# Tuning a nanobody against a Sporosarcina DUF1033 protein

Let's begin on the surface our nanobody covers: a patch of aromatic side chains in loops and helices, bordered by acidic and basic residues. It belongs to a DUF1033 family protein from an unclassified Sporosarcina.

The target: MYEVVYMKADFEPWWMFEEWREYSVTSKTFTDSQSMQEHLQQLIEEMLPQFDYYEHRKGCFHAFWSDSEKHYCEGCEGDSQIYHGIIVLFNDRPNLS

The starting binder: QVQLQESGGGLVQAGGSLRLSCAASGSTSGIRIMGWYRQAPGKEREFVATISRRRRTAYADSVKGRFTISRDNAKNTVYLQMNSLKPEDTAVYYCAVDTRGGYSYYDDFDYWGQGTQVTVSS

Structure prediction before any mutation:
């Protein structure tokens, strides 16, 4: 079972902090890799023009951000950068390549 | 431009506890993620724990339930409380910080401390 999760947080998706699912905005599941890859590619293509920066890691973590999107972090010393992340899971674990 | 100073290592008997500290100095305003890694003789350096500015945490499976990471953002200091220590926990423990660029399982942090030795005897 594949899952593509779109999340929004003040950390990149590859940190996988406990309770990271609290930051999930949408998710979609797939039984086959091809359908998952087509959805992932479409999502990436939609997001690329919306943000200034993009980075991906290990085949399953994608982060999009712009310097202008920050939120004040009480208890931190300044603003926190906001990241739009995509995580690809296989059987509830990162789909590492 | 970030300097890290670990302290709190030492020799302890199995079942005992230690508390490691790591203070960051220099250009600290950009610090986002802080963490601990360890390396035993003849082994690769391994992830132990990380903590975000909002104190979200992640732990290696081998230390869950025994180790607790915490941080003081005002002091730019990260701590590792190590309880129920085992001889397998014997290693040099390294503090690490990320200012930009992100964490990876392959130790891709921007700045690292010199390390502090933890030795757990039976």
């Amino acid at each position: 079972m594949y899952e593509v999760v779109y999340m929004k947080a003040d950390f990149e998706p590859w940190w996988m902090f406990e309770e990271w699912r609290e930051y999930s905005v949408t998710s979609k599941t797939f039984t086959d890799s091809q359908s998952m890859q087509e959805h992932l590619q479409q999502l990436i293509e939609e997001m690329l023009p919306q943000f200034d920066y993009y980075e991906h890691r290990k085949g399953c973590f994608h982060a999009f951000w712009s310097d202008s999107e920050k939120h004040y972090c009480e208890g931190c010393e300044g603003d926190s950068q906001i990241y739009h992340g995509i995580i690809v899971l296989f059987n509830d674990r990162p789909n590492l390549s | 431009q970030v300097q890290l100073q670990e302290s709190g290592g030492g020799l302890v008997q199995a079942g005992g506890s230690l508390r490691l500290s790591c203070a960051a100095s220099g250009s600290t305003s950009g610090i986002r993620i802080m963490g601990w890694y360890r390396q035993a003789p003849g082994k690769e350096r391994e992830f132990v724990a990380t903590i975000s500015r909002r104190r979200r945490t992640a732990y290696a499976d081998s230390v869950k339930g025994r180790f607790t990471i915490s941080r003081d953002n005002a002091k730019n200091t990260v701590y590792l409380q190590m309880n129920s220590l085992k001889p397998e926990d014997t290693a040099v423990y390294y503090c690490a910080v990320d200012t930009r660029g992100g964490y990876s399982y392959y130790d891709d942090f921007d700045y690292w401390g010199q390390g502090t030795q933890v030795t757990v005897s039976s």

Numbering runs sequentially along each chain, without an antibody scheme. Every structure here is computed, and every effect comes from comparing predicted interfaces, with nothing measured.

Initially, the binder's CDR2 loop lies over target Phe11 and Phe17, CDR1 reaches Glu12 and Trp15, and CDR3 runs past Trp15, Arg57 and Lys58. Each round mutates the best design so far, which we call the template.

## Round 1: I51F+R56K

With I51F+R56K installed, we get a predicted inferior binder. Binder Ile51 only grazes target Phe17, whereas Arg56 lies against Phe11, Phe17 and Tyr23, hydrogen-bonding to the last. The variant cannot be placed reliably. Losing arginine's flat guanidinium may matter, but so may the bulkier phenylalanine.

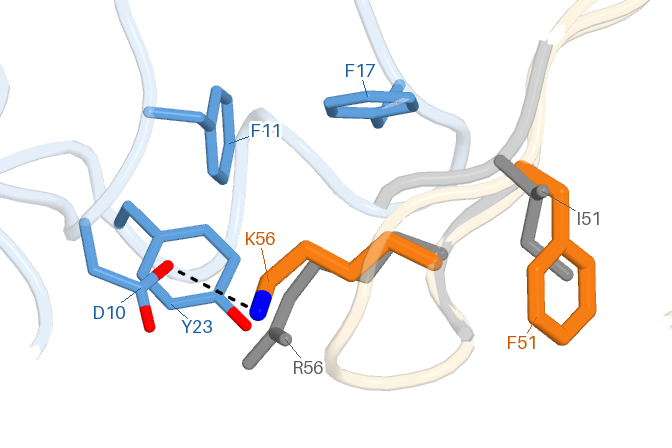
I51F+R56K near target Asp10, Phe11, Phe17 and Tyr23, with old side chains gray, new ones orange and target residues blue. Here and below, any dashes link polar atoms that lie close in one sampled model; a bond that most other predictions lack is treated as absent in the text.

## Round 2: Y105M

The short version for Y105M: likely no change in predicted binding. Methionine gives up tyrosine's faint touch on target Lys58, which gains a salt bridge to binder Asp107. We keep the template.

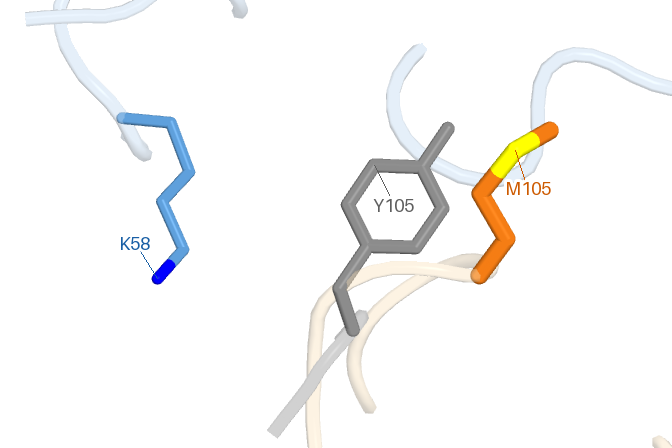
Y105M beside target Lys58.

## Round 3: G102Y+Y106F

Carrying G102Y+Y106F, the binder is expected to bind as before. Position 102 trades a backbone hydrogen bond to target Arg57 for packing against target Tyr53, Trp65 and Asp67, while position 106 leaves target Lys58. Gains and losses may cancel, and neither mutation stays.

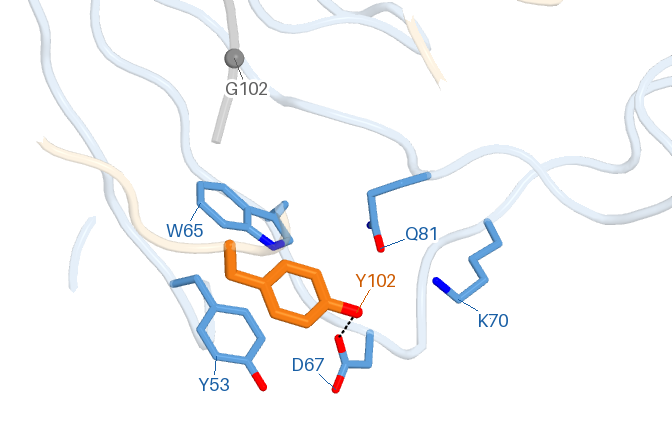
G102Y near target Tyr53, Trp65 and Asp67, with the old binder laid onto the new pose.

## Round 4: S104G

With S104G in place, the prediction is an equivalent binder. Serine brushes target Arg57, and glycine adds only glancing contact with Trp14 and Trp15. The hydroxyl seems dispensable, and the template stands.

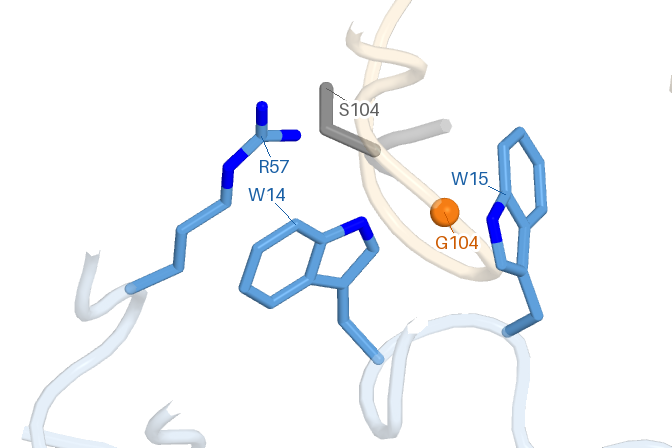
S104G with target Trp14, Trp15 and Arg57.

## Round 5: R32A+Y105F

In brief, R32A+Y105F predicts worse binding, so we drop it. No trustworthy pose emerges, but alanine cannot make binder Arg32's salt bridge to target Glu12. Since position 105 tolerates methionine, I suspect that lost charge, though the pair cannot prove it.

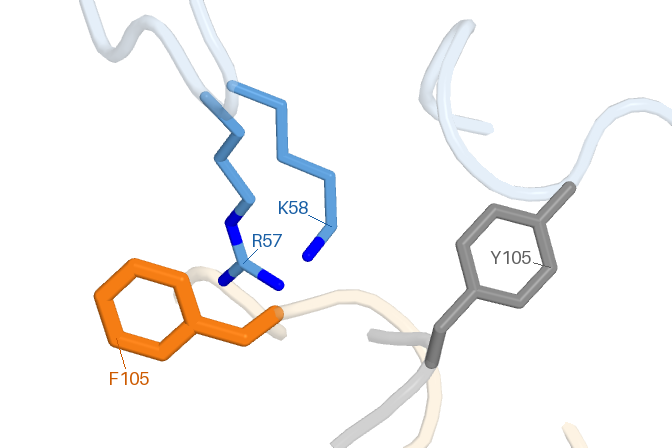
Y105F near target Arg57 and Lys58, with the variant laid onto the earlier pose.

## Round 6: R56Y+A58K

Given R56Y+A58K, the modelled binder binds more readily, and this becomes our template. Binder Tyr56 retains arginine's aromatic partners and the hydrogen bond to target Tyr23, adding contact with target Glu19. Binder Lys58 rests on target Phe17 as alanine does, with a longer hydrocarbon stem to offer. Either mutation could be responsible.

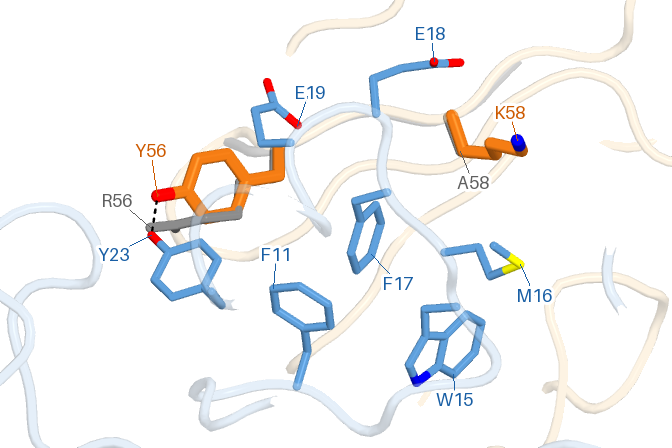
R56Y+A58K among target Phe11, Phe17, Glu19 and Tyr23.

## Round 7: Y56R+G102L

With Y56R+G102L installed, we expect an equivalent binder, so the template holds. Arginine keeps target Phe17 and the Tyr23 hydrogen bond but packs less widely. Leucine loses glycine's backbone bonds to target Trp14 and Arg57. Perhaps compensating, binder Arg54 settles against target Asp10, and binder Lys58 and Tyr59 engage target Glu18.

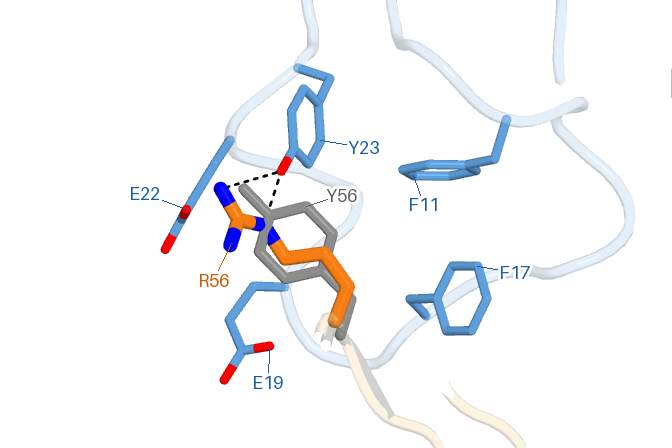
Y56R with target Phe11, Phe17, Glu19 and Tyr23.

## Round 8: G101M

The short version for G101M: predicted binding is likely unchanged. Glycine's backbone hydrogen bond to target Arg57 disappears, and methionine finds no lasting partner. That bond seems to contribute little, and we leave the template alone.

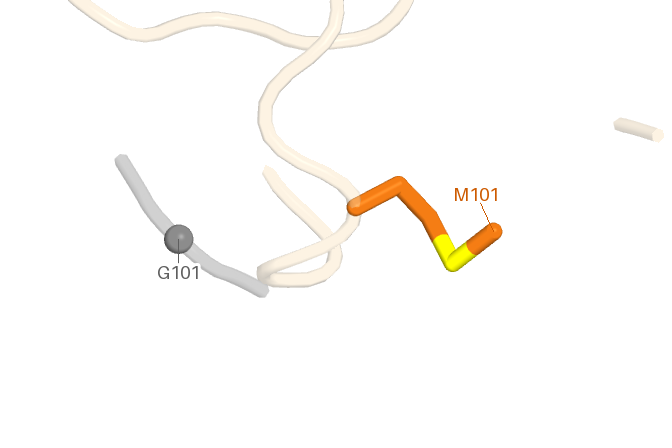
G101M, with the old binder laid onto the new pose and no target residue close enough to draw.

## Round 9: Y105W

Bearing Y105W, the binder is computed to bind as before, and we keep tyrosine. In this template it merely skims target Trp14 and Trp15, and tryptophan makes no persistent contact. A bigger ring apparently offers little at this margin.

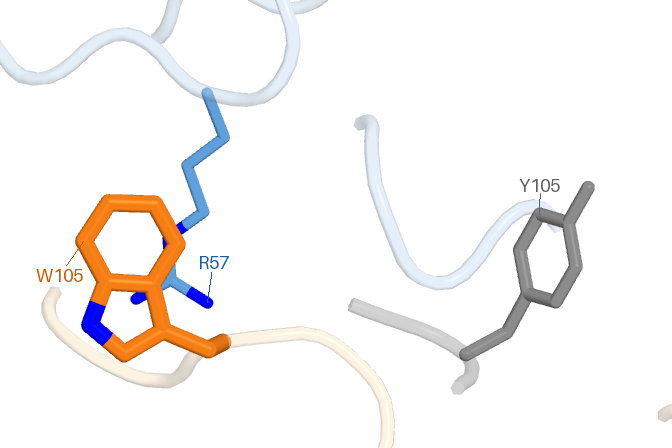
Y105W near target Arg57, with the old binder laid onto the new pose.

## Round 10: S52L

With S52L installed, the prediction is an inferior binder, so serine stays. Leucine adds target Phe11 to serine's contact with Phe17, but its neighbours rearrange. Binder Arg53 and Tyr56 gain bonds to target Asp10, and binder Lys58 to the target Met16 backbone.

Meanwhile, binder Ile33 leaves Phe17, Arg53 loses its bond to the target Cys76 backbone, and Arg54 loses its Asp10 salt bridge. Hydrophobic bulk here may disturb more than it contributes.

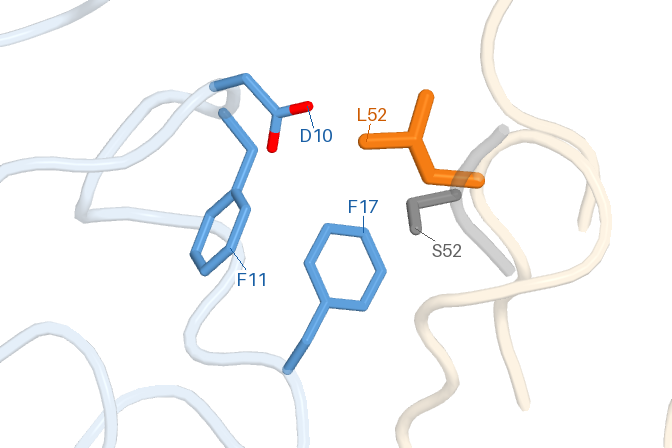
S52L beside target Asp10, Phe11 and Phe17.

## Round 11: Y103F

For Y103F, the forecast is likely no change. Binder Tyr103 leans on target Arg57, while phenylalanine hardly reaches it. That packing seems to matter little, and the template remains.

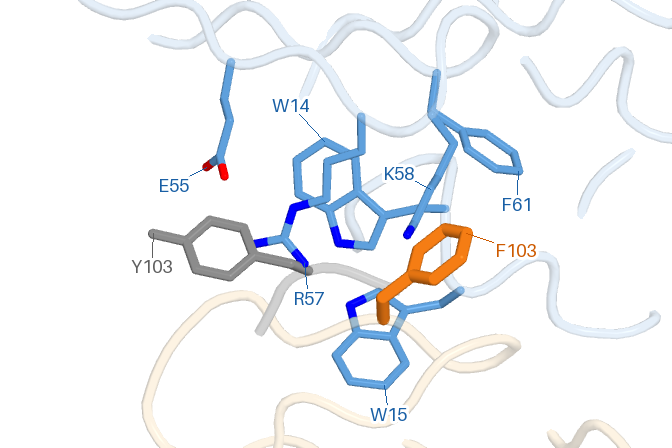
Y103F with target Trp14, Trp15, Glu55 and Arg57.

## Round 12: Y103R

Carrying Y103R, the binder is predicted to bind more readily, and we adopt it. Ring packing on target Arg57 gives way to a hydrogen bond from binder Arg103's backbone. Nearby target Glu55 might welcome the positive charge, but no salt bridge appears, so the contacts explain this only partly.

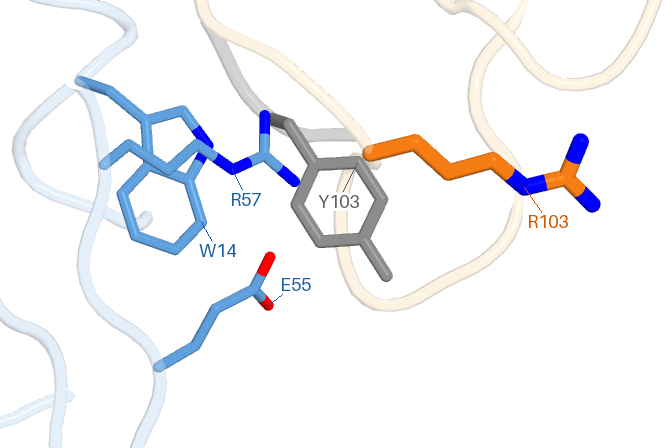
Y103R near target Trp14, Glu55 and Arg57.

## Round 13: R54Y+G101H

With R54Y+G101H in place, we expect an inferior binder and discard both. Binder Tyr54 touches target Cys73 and Gly75 but forfeits arginine's salt bridge to Asp10. Position 101 goes from fleeting contacts to nothing stable. As it tolerated methionine earlier, the lost charge pair is the likelier, though unproven, cause.

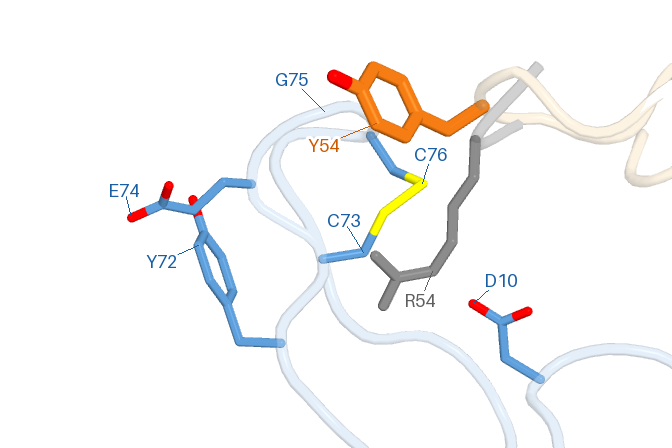
R54Y with target Asp10, Cys73 and Gly75.

## Round 14: I33V+S52D

The short version for I33V+S52D: likely better binding in the model, and a new template. Valine retains target Trp15 and Phe17. Aspartate stays on Phe17 but sits close to target Asp10, a like charge we would normally avoid. Binder Arg54 gains a hydrogen bond to target Tyr23, while binder Asn73 loses one to target Gly75. These contacts don't clearly explain the gain or single out either mutation.

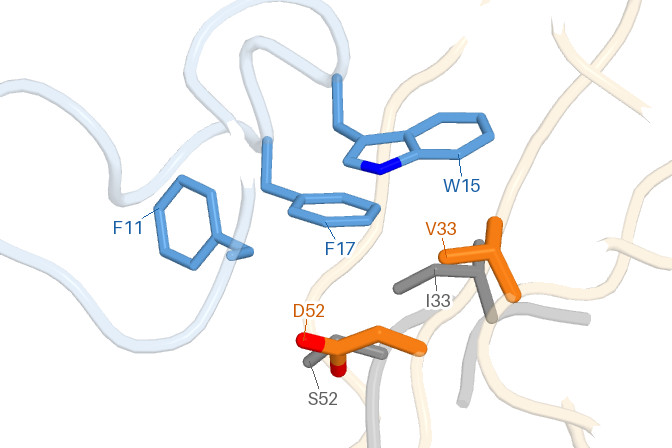
I33V+S52D beside target Phe11, Trp15 and Phe17.

## Round 15: Y56R

Given Y56R, the binder is computed to bind more readily, and we carry it forward. Arginine keeps target Phe11, Phe17 and the Tyr23 hydrogen bond, exchanging packing on Glu19 and Tyr23 for a salt bridge to Asp10. Binder Asp52 no longer crowds Asp10, and binder Tyr59's backbone bonds to target Glu18, although binder Val33 leaves Phe17 and Arg54 releases Tyr23.

Recall that this mutation, paired with G102L, makes no difference in round 7. Perhaps its charge pays off once two acids lie nearby.

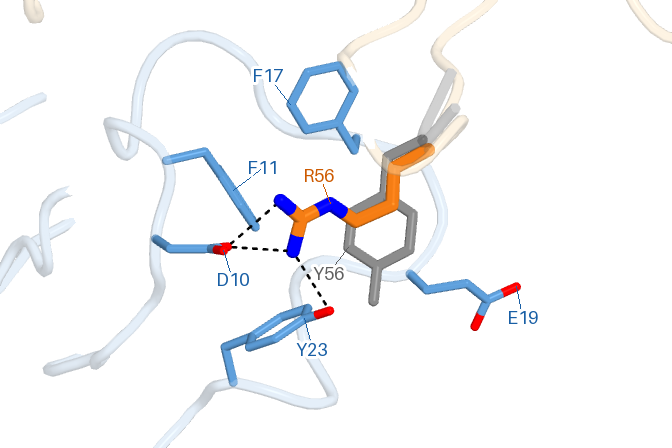
Y56R among target Asp10, Phe11, Phe17 and Tyr23.

## Round 16: R32K+G102L

With R32K+G102L installed, we get a predicted inferior binder and retain the template. Lysine preserves the salt bridge to target Glu12 and adds a hydrogen bond to target Tyr83. Leucine loses binder Gly102's backbone bond to Glu12. Earlier pairs replace this glycine without a net cost, so either that bond now matters or lysine is an imperfect substitute.

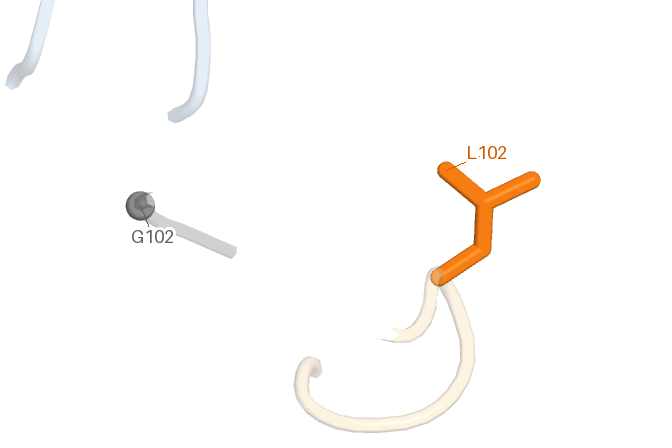
G102L, with the old binder laid onto the new pose and no target residue near enough to show.

## The final design: I33V+S52D+A58K+Y103R

Our best design comes from round 15. Its predicted binding is far better than the starting binder's, and its interface is modelled with confidence.

Its sequence: QVQLQESGGGLVQAGGSLRLSCAASGSTSGIRVMGWYRQAPGKEREFVATIDRRRRTKYADSVKGRFTISRDNAKNTVYLQMNSLKPEDTAVYYCAVDTRGGRSYYDDFDYWGQGTQVTVSS

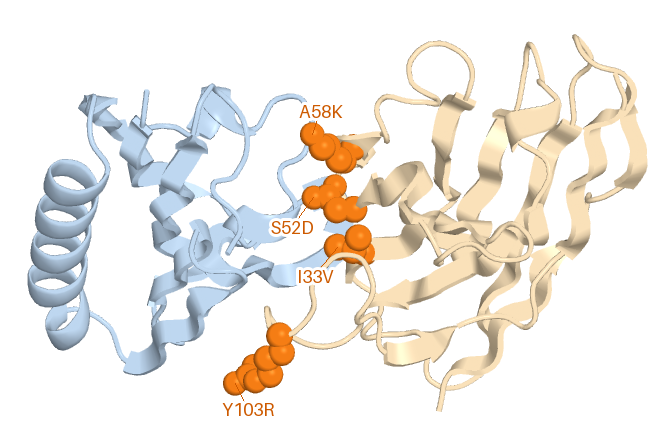
The whole final complex, target pale blue and binder pale orange, with the side chains of I33V+S52D+A58K+Y103R as orange spheres.

## What this target wants

The predictions favor covering the target's aromatic patch. Binder Val33, Asp98 and Phe109 lie on Trp15, while binder Asp52, Arg56 and Lys58 surround Phe17. Small polar residues suit position 52, though Asp52, like Val33 and Lys58, arrives only as part of a pair.

They also favor positive side chains facing the target's acids: binder Arg32 at Glu12, and Arg54 and Arg56 at Asp10. Position 56 seems to want a flat group that both packs and hydrogen-bonds, with arginine preferred in the final setting. The binder's framework adds salt bridges, from Asp61 to target Arg93 and from Lys64 to target Glu18.

In CDR3, they favor arginine at 103, beside the retained Gly102, with their backbones bonding to target Arg57 and Glu12 respectively. The changes tried at 101 and 104 through 106 bring no predicted gain. Finally, the predictions argue against hydrophobic bulk at binder position 52 and, more tentatively, against replacing the arginines at 32 and 54.